# Tuning an antibody against a Bacillota antitoxin, one side chain at a time

An arginine stood out on the largely helical face of this antitoxin from Bacillota, a positive charge in a site rich in hydrophobic and acidic side chains. That face was the target for a series of antibody Fv variants.

Target sequence: MKRSDKERLKKIVATWESLKAEMHKRGITPELLLEDEFSQWAVTTPLYNIGEQVYQLSPEFKASYPEQPWNMVAGLRHRLVHDYDGINWSIIVEVLFEDMEPFVTAVNAILAGM

Starting antibody: VH: QVQLQESGPGLVKPSETLSLTCTVSGFSGEYAFYHWVRQAPGKGLEWLGVISTSGKTNYNTPFTSRLTISVDTSKNQFSLKLSSVTAADTAVYYCARSDLLALAHWGQGTLVTVSS VL: EIVLTQSPDFQSVTPKEKVTITCRASQSVDAALHWYQQKPDQSPKLLIKHANLLESGIPSRFSGSGSGTDFTLTINSLEAEDAATYYCQQGYSTQWTFGQGTKLEIK

Here is the predicted structure of the unmutated complex.
């Protein structure tokens, strides 16, 4: 386990908590994200950064937790830079509102054991 | 857990519209993606299209002129209409729901035969 | 359109052997490559998602690897119930596609 992996996990958690708080503060809902370009822009950079941190985690570290969806989260880097006629944002909405919290909860559990 | 079940006529005449409904039961989350996939007898799987809970669709390109997928969230249903069918549209039709962006939940499939 | 080409189309295998099935994409799909098992007269069943993430309830003898264009499904110590057709599928583009399938039979 590398020290850089621990720091990347901390950044993932911090970025997610900041994004979650901002979405709550601004009333960003799934419906708003599907229709409002400014809300879409607001979530793009934080999600891209989370995906990049996951991508940069060492292969050895990810192999130690094979049950986690590392590749799906890292793949956000590609989905957020391509405009796929609305359905792409429906995909991002699913990830943002259904998948991220369980993932970050698992990341926090990993950190607690470090 | 999420369960899907296809329903609709098993026999459709050529040139008419194939119409199927998928009923979703169990927990499905607030936002999800529902897909139609078909399989001609003895052939492989063919993705037809997807609809999100919000009604956004994306169709496999060869089908864009004939295919309509719609959702009725009040009934937990989504549907398929394929117009101007021929014998080539004879297949088992599956509805499916993605989880983590992969097709994790499948209905049992329903055979639709296009015949005079 | 992203074409997925599986190899082999068909393989007759003995129980306990290690089996590998490959899927080559016509262009990069990153790691958005998934594997399904379909037994006769049954719906497809998700085995592996995102190249290497084992679906819940799937035996650990199944594993996946690869990224970009070259992917492999591995069955370590094949069992009789693994006789099925296996499909890869990419979810990278907005036009989802399946490979042509690989049929495994048990000798």
């Amino acid at each position: 386990m590398k020290r850089s992996d621990k720091e990347r996990l901390k950044k993932i958690v911090a970025t997610w908590e900041s994004l979650k708080a901002e979405m709550h503060k601004r009333g960003i809902t799934p419906e708003l994200l599907l229709e409002d370009e400014f809300s879409q822009w607001a979530v793009t950079t934080p999600l891209y950064n989370i995906g990049e941190q996951v991508y940069q985690l060492s292969p050895e570290f990810k192999a130690s937790y094979p049950e986690q969806p590392w590749n799906m989260v890292a793949g956000l880097r590609h989905r957020l830079v391509h405009d796929y006629d609305g359905i792409n944002w429906s995909i991002i909405v699913e990830v943002l509102f259904e998948d991220m919290e369980p993932f970050v909860t698992a990341v926090n559990a990993i950190l607690a054991g470090m | 857990q999420v369960q899907l079940q296809e329903s609709g006529p098993g026999l459709v005449k050529p040139s008419e519209t194939l119409s199927l409904t998928c009923t979703v039961s169990g927990f499905s989350g607030e936002y999800a993606f529902y897909h139609w996939v078909r399989q001609a007898p003895g052939k492989g799987l063919e993705w037809l299209g997807v609809i999100s809970t919000s009604g956004k669709t994306n169709y496999n390109t060869p089908f864009t002129s004939r295919l309509t997928i719609s959702v009725d969230t009040s009934k937990n249903q989504f549907s398929l209409k394929l117009s101007s069918v021929t014998a080539a549209d004879t297949a088992v039709y599956y509805c499916a729901r993605s989880d983590l962006l992969a097709l994790a939940h499948w209905g049992q499939g329903t055979l639709v035969t296009v015949s005079s | 359109e992203i074409v997925l080409t599986q190899s082999p189309d068909f393989q007759s295998v003995t129980p306990k052997e290690k089996v590998t099935i490959t899927c080559r994409a016509s262009q990069s799909v990153d790691a958005a490559l998934h594997w399904y098992q379909q037994k006769p007269d049954q719906s497809p069943k998700l085995l592996i998602k995102h190249a290497n993430l084992l679906e819940s309830g799937i035996p650990s003898r199944f594993s996946g690897s690869g990224s970009g264009t070259d992917f492999t499904l591995t069955i370590n110590s094949l069992e009789a119930e693994d006789a099925a057709t296996y499909y890869c599928q990419q979810g990278y583009s907005t036009q989802w596609t399946f490979g042509q399938g690989t049929k495994l039979e048990i000798k």

All structures and binding outcomes described here came from a model's predictions, not from measurements. Residues are numbered sequentially along each chain, not by an antibody scheme, and the target's arginine is Arg79. Each design added a mutation to the baseline, the best design up to that point, and was compared with it.

## Light-chain Tyr92Ala

Light-chain Tyr92Ala, in CDR-L3, gave a predicted loss. The tyrosine had rested against target His78, a pairing in which flat rings can share a broad surface. Alanine keeps only a methyl group and probably could not reach the histidine, although the variant had no reliable pose to confirm this.

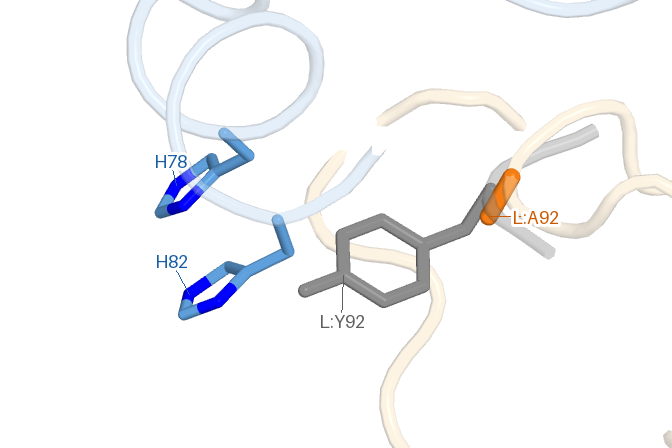
Light-chain Tyr92Ala near target His78 and His82, with the old side chain in gray, the new one in orange and target residues in blue. These views use one predicted model apiece and draw its polar contacts as dashes; the text counts only contacts that most of the models share.

## Light-chain Tyr92Ser

Light-chain Tyr92Ser was inferior to the baseline by the score. Serine has a hydroxyl, as tyrosine does, but holds it close to the backbone and lacks the ring that lay against target His78. Its placement was uncertain, but a hydroxyl alone seemed a poor substitute.

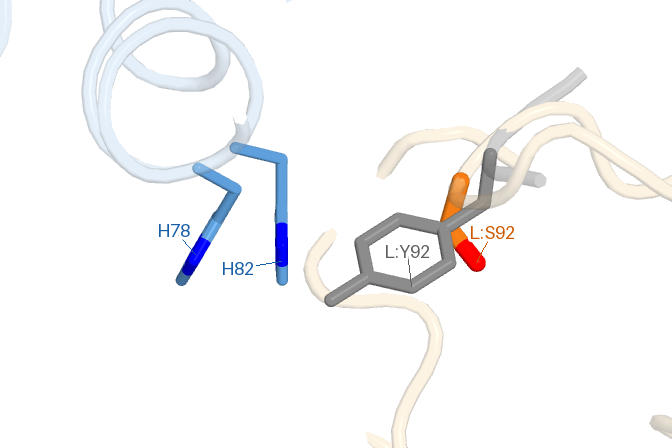
Light-chain Tyr92Ser beside target His78 and His82.

## Heavy-chain Tyr31Leu

A predicted loss followed heavy-chain Tyr31Leu in CDR-H1, so the starting antibody remained the baseline. Tyrosine had packed against target Pro30 and Val93 and hydrogen-bonded to target Glu31. Leucine is hydrophobic too, but it is shorter and its side chain cannot form hydrogen bonds. Either difference may have mattered, and the modelled complex was too uncertain to separate them.

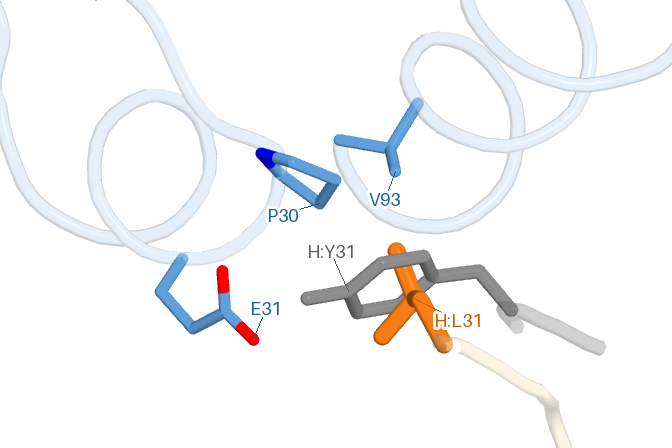
Heavy-chain Tyr31Leu with target Pro30, Glu31 and Val93.

## Heavy-chain Leu100Ser

In CDR-H3, heavy-chain Leu100Ser was inferior by the score and was dropped. Leucine had lain against target Pro69 and Asp99, while the serine variant could not be placed dependably. A proline ring offers a nonpolar surface, which a small polar side chain would presumably cover less well.

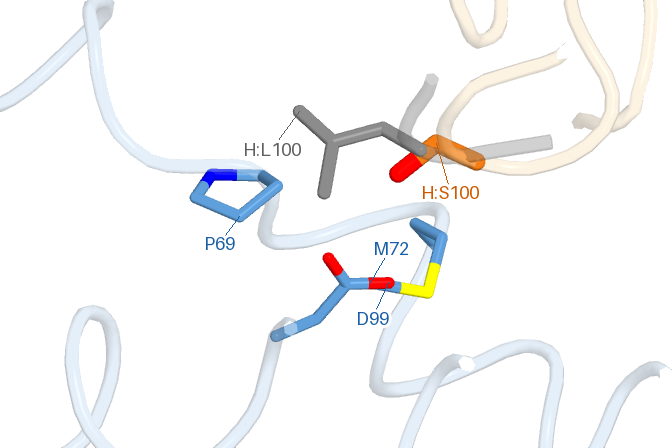
Heavy-chain Leu100Ser, laid onto the baseline pose, with target Pro69, Met72 and Asp99.

## Heavy-chain Gly29Lys

Heavy-chain Gly29Lys, in CDR-H1, brought a predicted gain and became the baseline. Glycine had only grazed target Glu98. Lysine packed against that residue and formed salt bridges with target Glu94 and Asp99. Its long, flexible side chain carried a positive charge into an acidic cluster, the likely source of the benefit.

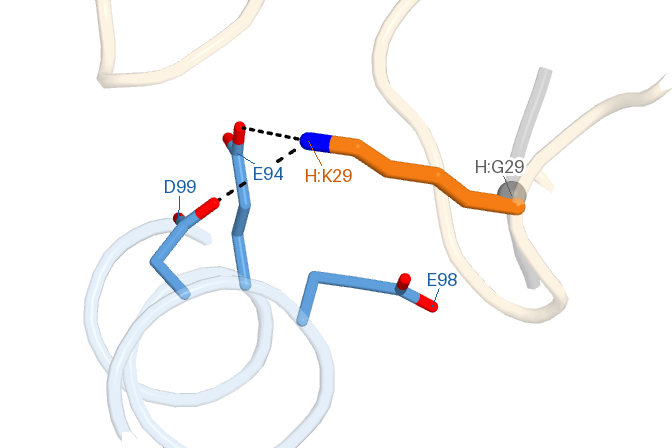
Heavy-chain Gly29Lys with target Glu94, Glu98 and Asp99.

## Heavy-chain Tyr31Phe

Against the new baseline, heavy-chain Tyr31Phe produced a predicted loss. In that baseline the tyrosine still touched target Pro30 and Val93, but its hydrogen bond was now a backbone-mediated one with target Glu98. Phenylalanine removes only the hydroxyl, so the ring alone appeared insufficient. With no trustworthy pose for the variant, the hydroxyl's exact role stayed unresolved.

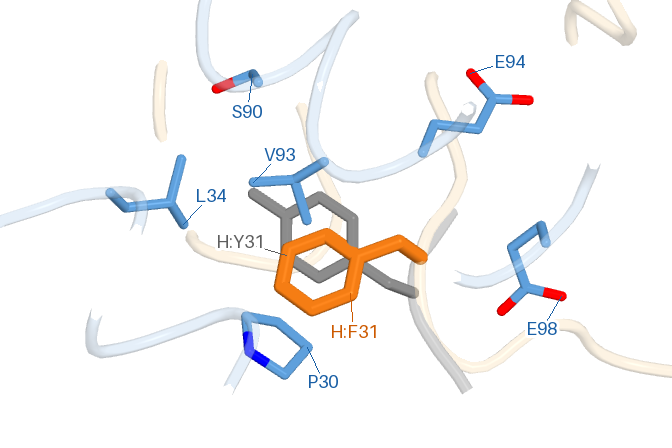
Heavy-chain Tyr31Phe among target Pro30, Val93, Glu98 and their neighbours.

## Light-chain Ala32Trp

Light-chain Ala32Trp, in CDR-L1, caused a large predicted loss. Alanine had made no consistent contact with the target, and the tryptophan variant yielded no convincing arrangement. A residue without contacts does not necessarily have room to grow: the bulky indole may have crowded the target or the neighbouring antibody loops.

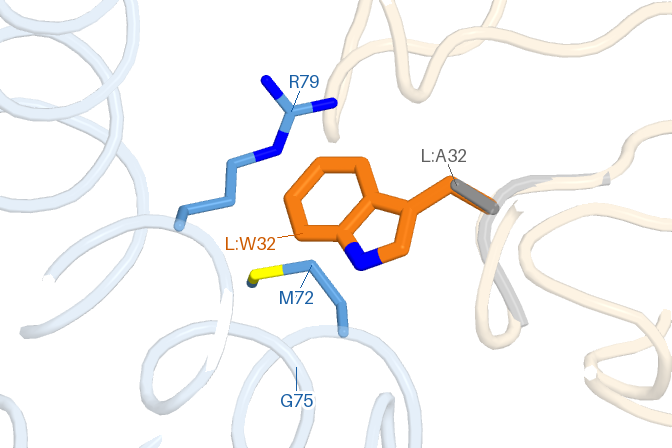
Light-chain Ala32Trp near target Met72, Gly75 and Arg79.

## Heavy-chain Lys29Tyr

The heavy-chain Lys29Tyr design was far inferior by the score, and lysine stayed. An uncharged tyrosine could not reproduce the salt bridges to target Glu94 and Asp99. Its rigid ring may also have fitted poorly beside target Glu98, though the prediction did not establish where it lay.

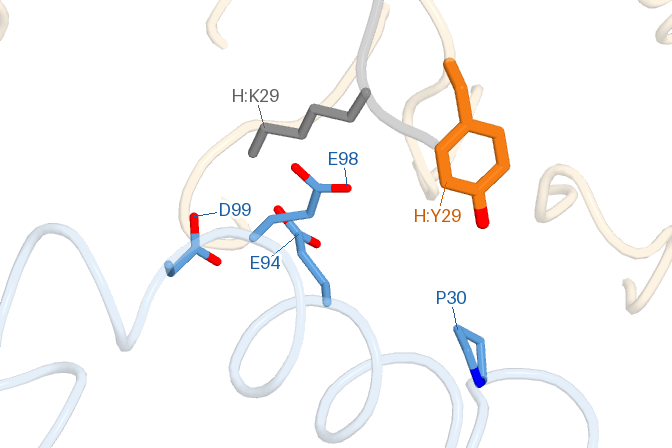
Heavy-chain Lys29Tyr, superimposed on the baseline pose, with target Pro30, Glu94, Glu98 and Asp99.

## Light-chain Tyr92Gln

Light-chain Tyr92Gln registered a predicted loss. Glutamine exchanged the packing on target His78 for a backbone hydrogen bond with target Arg79. Elsewhere, heavy-chain Ser54 gained contact with target Glu31, and heavy-chain Leu101 with target Glu94 and Val95. Heavy-chain Glu30 lost its backbone hydrogen bond with target Glu98, and heavy-chain Phe33 parted from target Ile91.

New contacts therefore did not guarantee a better design. Alanine, serine and glutamine all fell short here, suggesting that target His78 favored an aromatic partner.

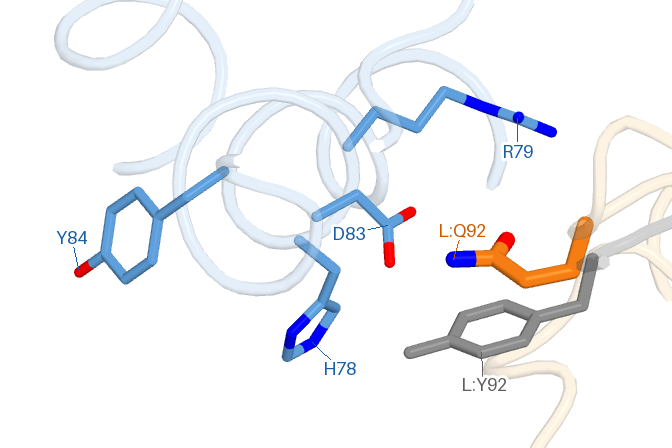
Light-chain Tyr92Gln with target His78, Arg79, Asp83 and Tyr84.

## Heavy-chain Leu101Ile

A large predicted loss came with heavy-chain Leu101Ile in CDR-H3. Leucine had nestled against target Arg79 and Ile91. Isoleucine has the same atoms but branches nearer the backbone, which changes its outline and restricts its conformations. Shape was the probable problem, although the variant's own contacts could not be assigned.

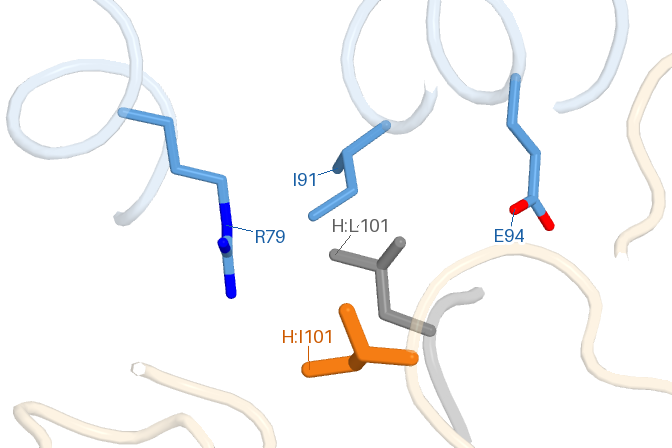
Heavy-chain Leu101Ile, laid onto the baseline pose, with target Arg79, Ile91 and Glu94.

## Heavy-chain Ser54Leu

Heavy-chain Ser54Leu, in CDR-H2, was superior by the score and joined heavy-chain Lys29 in the baseline. Serine had scarcely reached target Leu34, whereas leucine packed against it. Heavy-chain Leu101 also picked up contact with target Met72. The longer, nonpolar side chain plausibly helped by covering a hydrophobic spot that serine had left exposed.

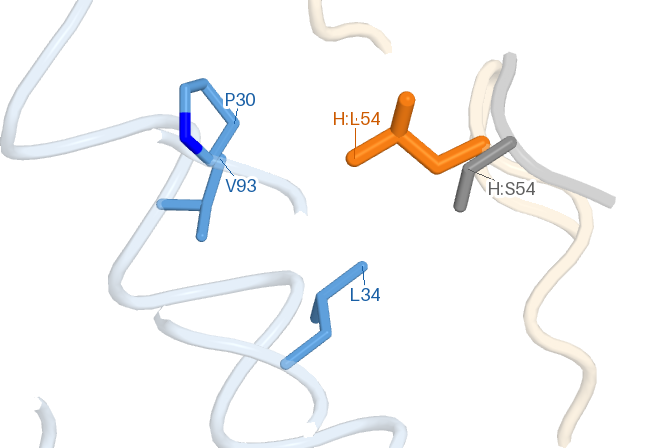
Heavy-chain Ser54Leu with target Pro30, Leu34 and Val93.

## Light-chain Asn52Gln

In CDR-L2, light-chain Asn52Gln led to a predicted loss. Asparagine had hydrogen-bonded to target Asn71, but glutamine only brushed it. Both carry an amide, so the extra methylene probably moved that group out of register. Farther away, heavy-chain Lys29 lost its packing against target Glu94, and heavy-chain Glu30 its backbone hydrogen bond with target Glu98.

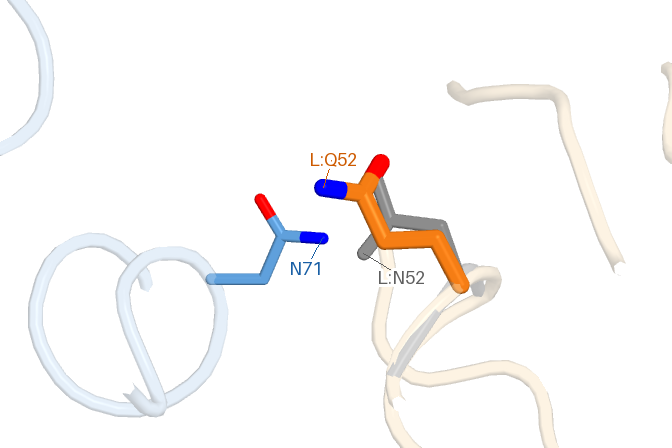
Light-chain Asn52Gln beside target Asn71.

## Light-chain Gly91Lys

By the score, light-chain Gly91Lys in CDR-L3 was far inferior to the baseline. Glycine had made a backbone hydrogen bond with target Arg79, and no credible pose emerged for its replacement. Lysine would add bulk at a close approach and put a positive charge near the arginine. The substitution that had suited an acidic cluster thus fared very differently in these surroundings.

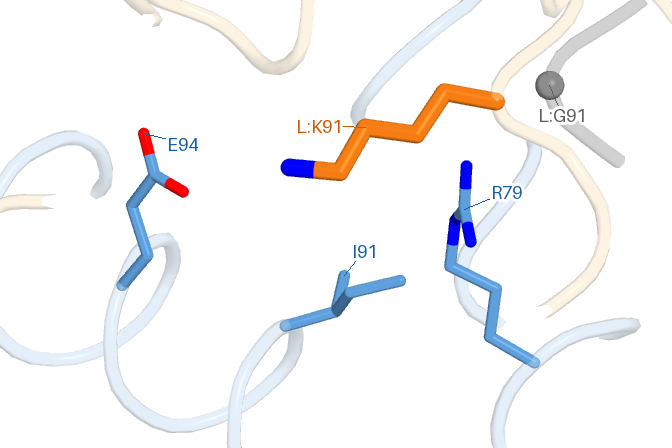
Light-chain Gly91Lys with target Arg79, Ile91 and Glu94.

## Light-chain Asn52Ser

Light-chain Asn52Ser resulted in a large predicted loss, and asparagine was retained. Serine still hydrogen-bonded to target Asn71, while heavy-chain Phe33 lost contact with target Ile87. These changes did not readily explain so steep a fall. Keeping a hydrogen bond to the same partner was evidently not enough.

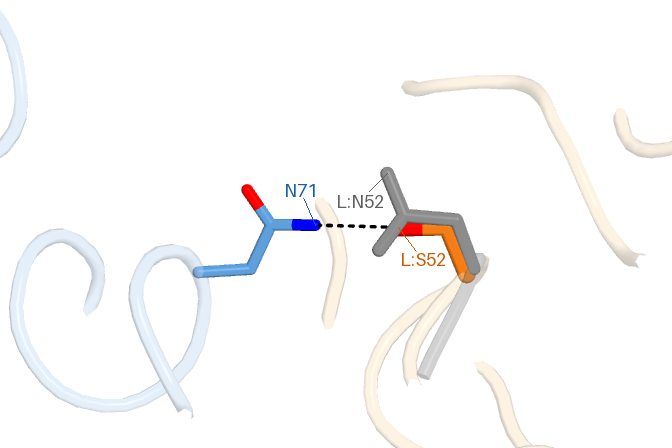
Light-chain Asn52Ser beside target Asn71.

## Heavy-chain Phe33Leu

Heavy-chain Phe33Leu, in CDR-H1, delivered a large predicted gain and was carried forward. Phenylalanine had touched target Ile87, Ser90, Ile91 and Glu94, and leucine kept only the isoleucines. Meanwhile, heavy-chain Ser52 gained a hydrogen bond to target Ser90, and heavy-chain Lys56 settled against target Gly86 and Ile87. The smaller side chain may have preserved the useful hydrophobic packing while letting CDR-H2 approach more closely.

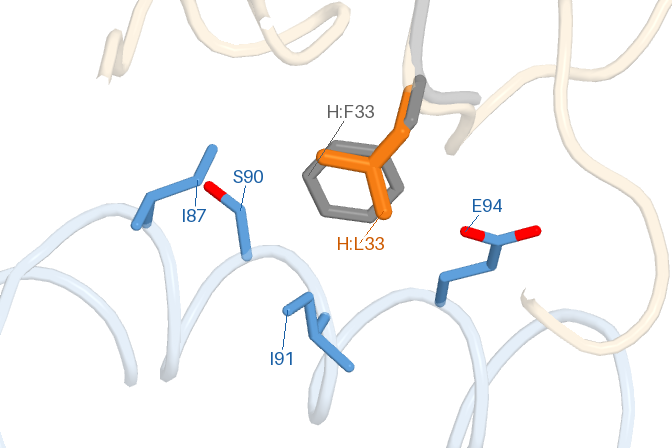
Heavy-chain Phe33Leu with target Ile87, Ser90, Ile91 and Glu94.

## Heavy-chain Gly29Lys, Phe33Leu and Ser54Leu together

The best design overall combined these heavy-chain mutations with the unchanged light chain. It was far superior to the starting antibody by the score, and its interface was predicted with confidence.

Final antibody: VH: QVQLQESGPGLVKPSETLSLTCTVSGFSKEYALYHWVRQAPGKGLEWLGVISTLGKTNYNTPFTSRLTISVDTSKNQFSLKLSSVTAADTAVYYCARSDLLALAHWGQGTLVTVSS VL: EIVLTQSPDFQSVTPKEKVTITCRASQSVDAALHWYQQKPDQSPKLLIKHANLLESGIPSRFSGSGSGTDFTLTINSLEAEDAATYYCQQGYSTQWTFGQGTKLEIK

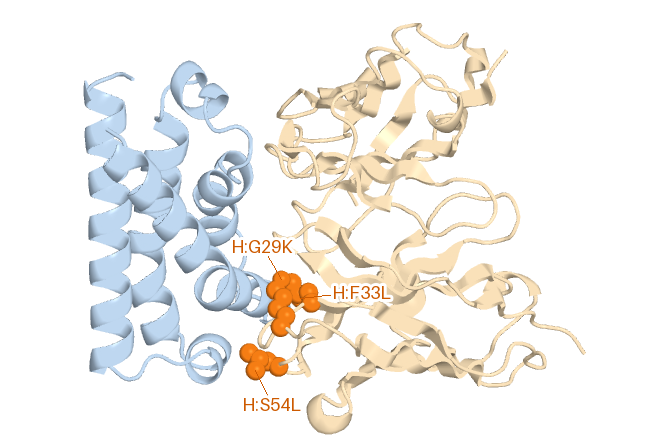
The whole final complex, with the target in pale blue, the antibody in pale orange and the side chains that differ from the start as orange spheres.

## What this target wants from a binder

On the heavy chain, the predictions favored a long, positive side chain at position 29, facing target Glu94, Glu98 and Asp99; the salt bridge to Glu94 persisted in the final model. They favored leucine against the target's nonpolar surfaces: heavy-chain position 33 on target Ile87 and Ile91, position 54 on target Pro30 and Leu34, position 100 on target Pro69, and position 101 on target Met72, Ile91 and Val95. Heavy-chain position 31 did best as tyrosine, hydroxyl included.

On the light chain, they favored Tyr92 against target His78, Asn52 as the partner for target Asn71, Gly91 beside target Arg79, and a small residue at position 32.

The predictions argued against adding bulk at light-chain positions 32 and 91, removing the ring at light-chain position 92, trading the charge at heavy-chain position 29 for a ring, or making heavy-chain position 100 small and polar. Even conservative exchanges were disfavored at heavy-chain positions 31 and 101 and light-chain position 52, where a hydroxyl, a branch point or the length of a side chain appeared to decide the fit.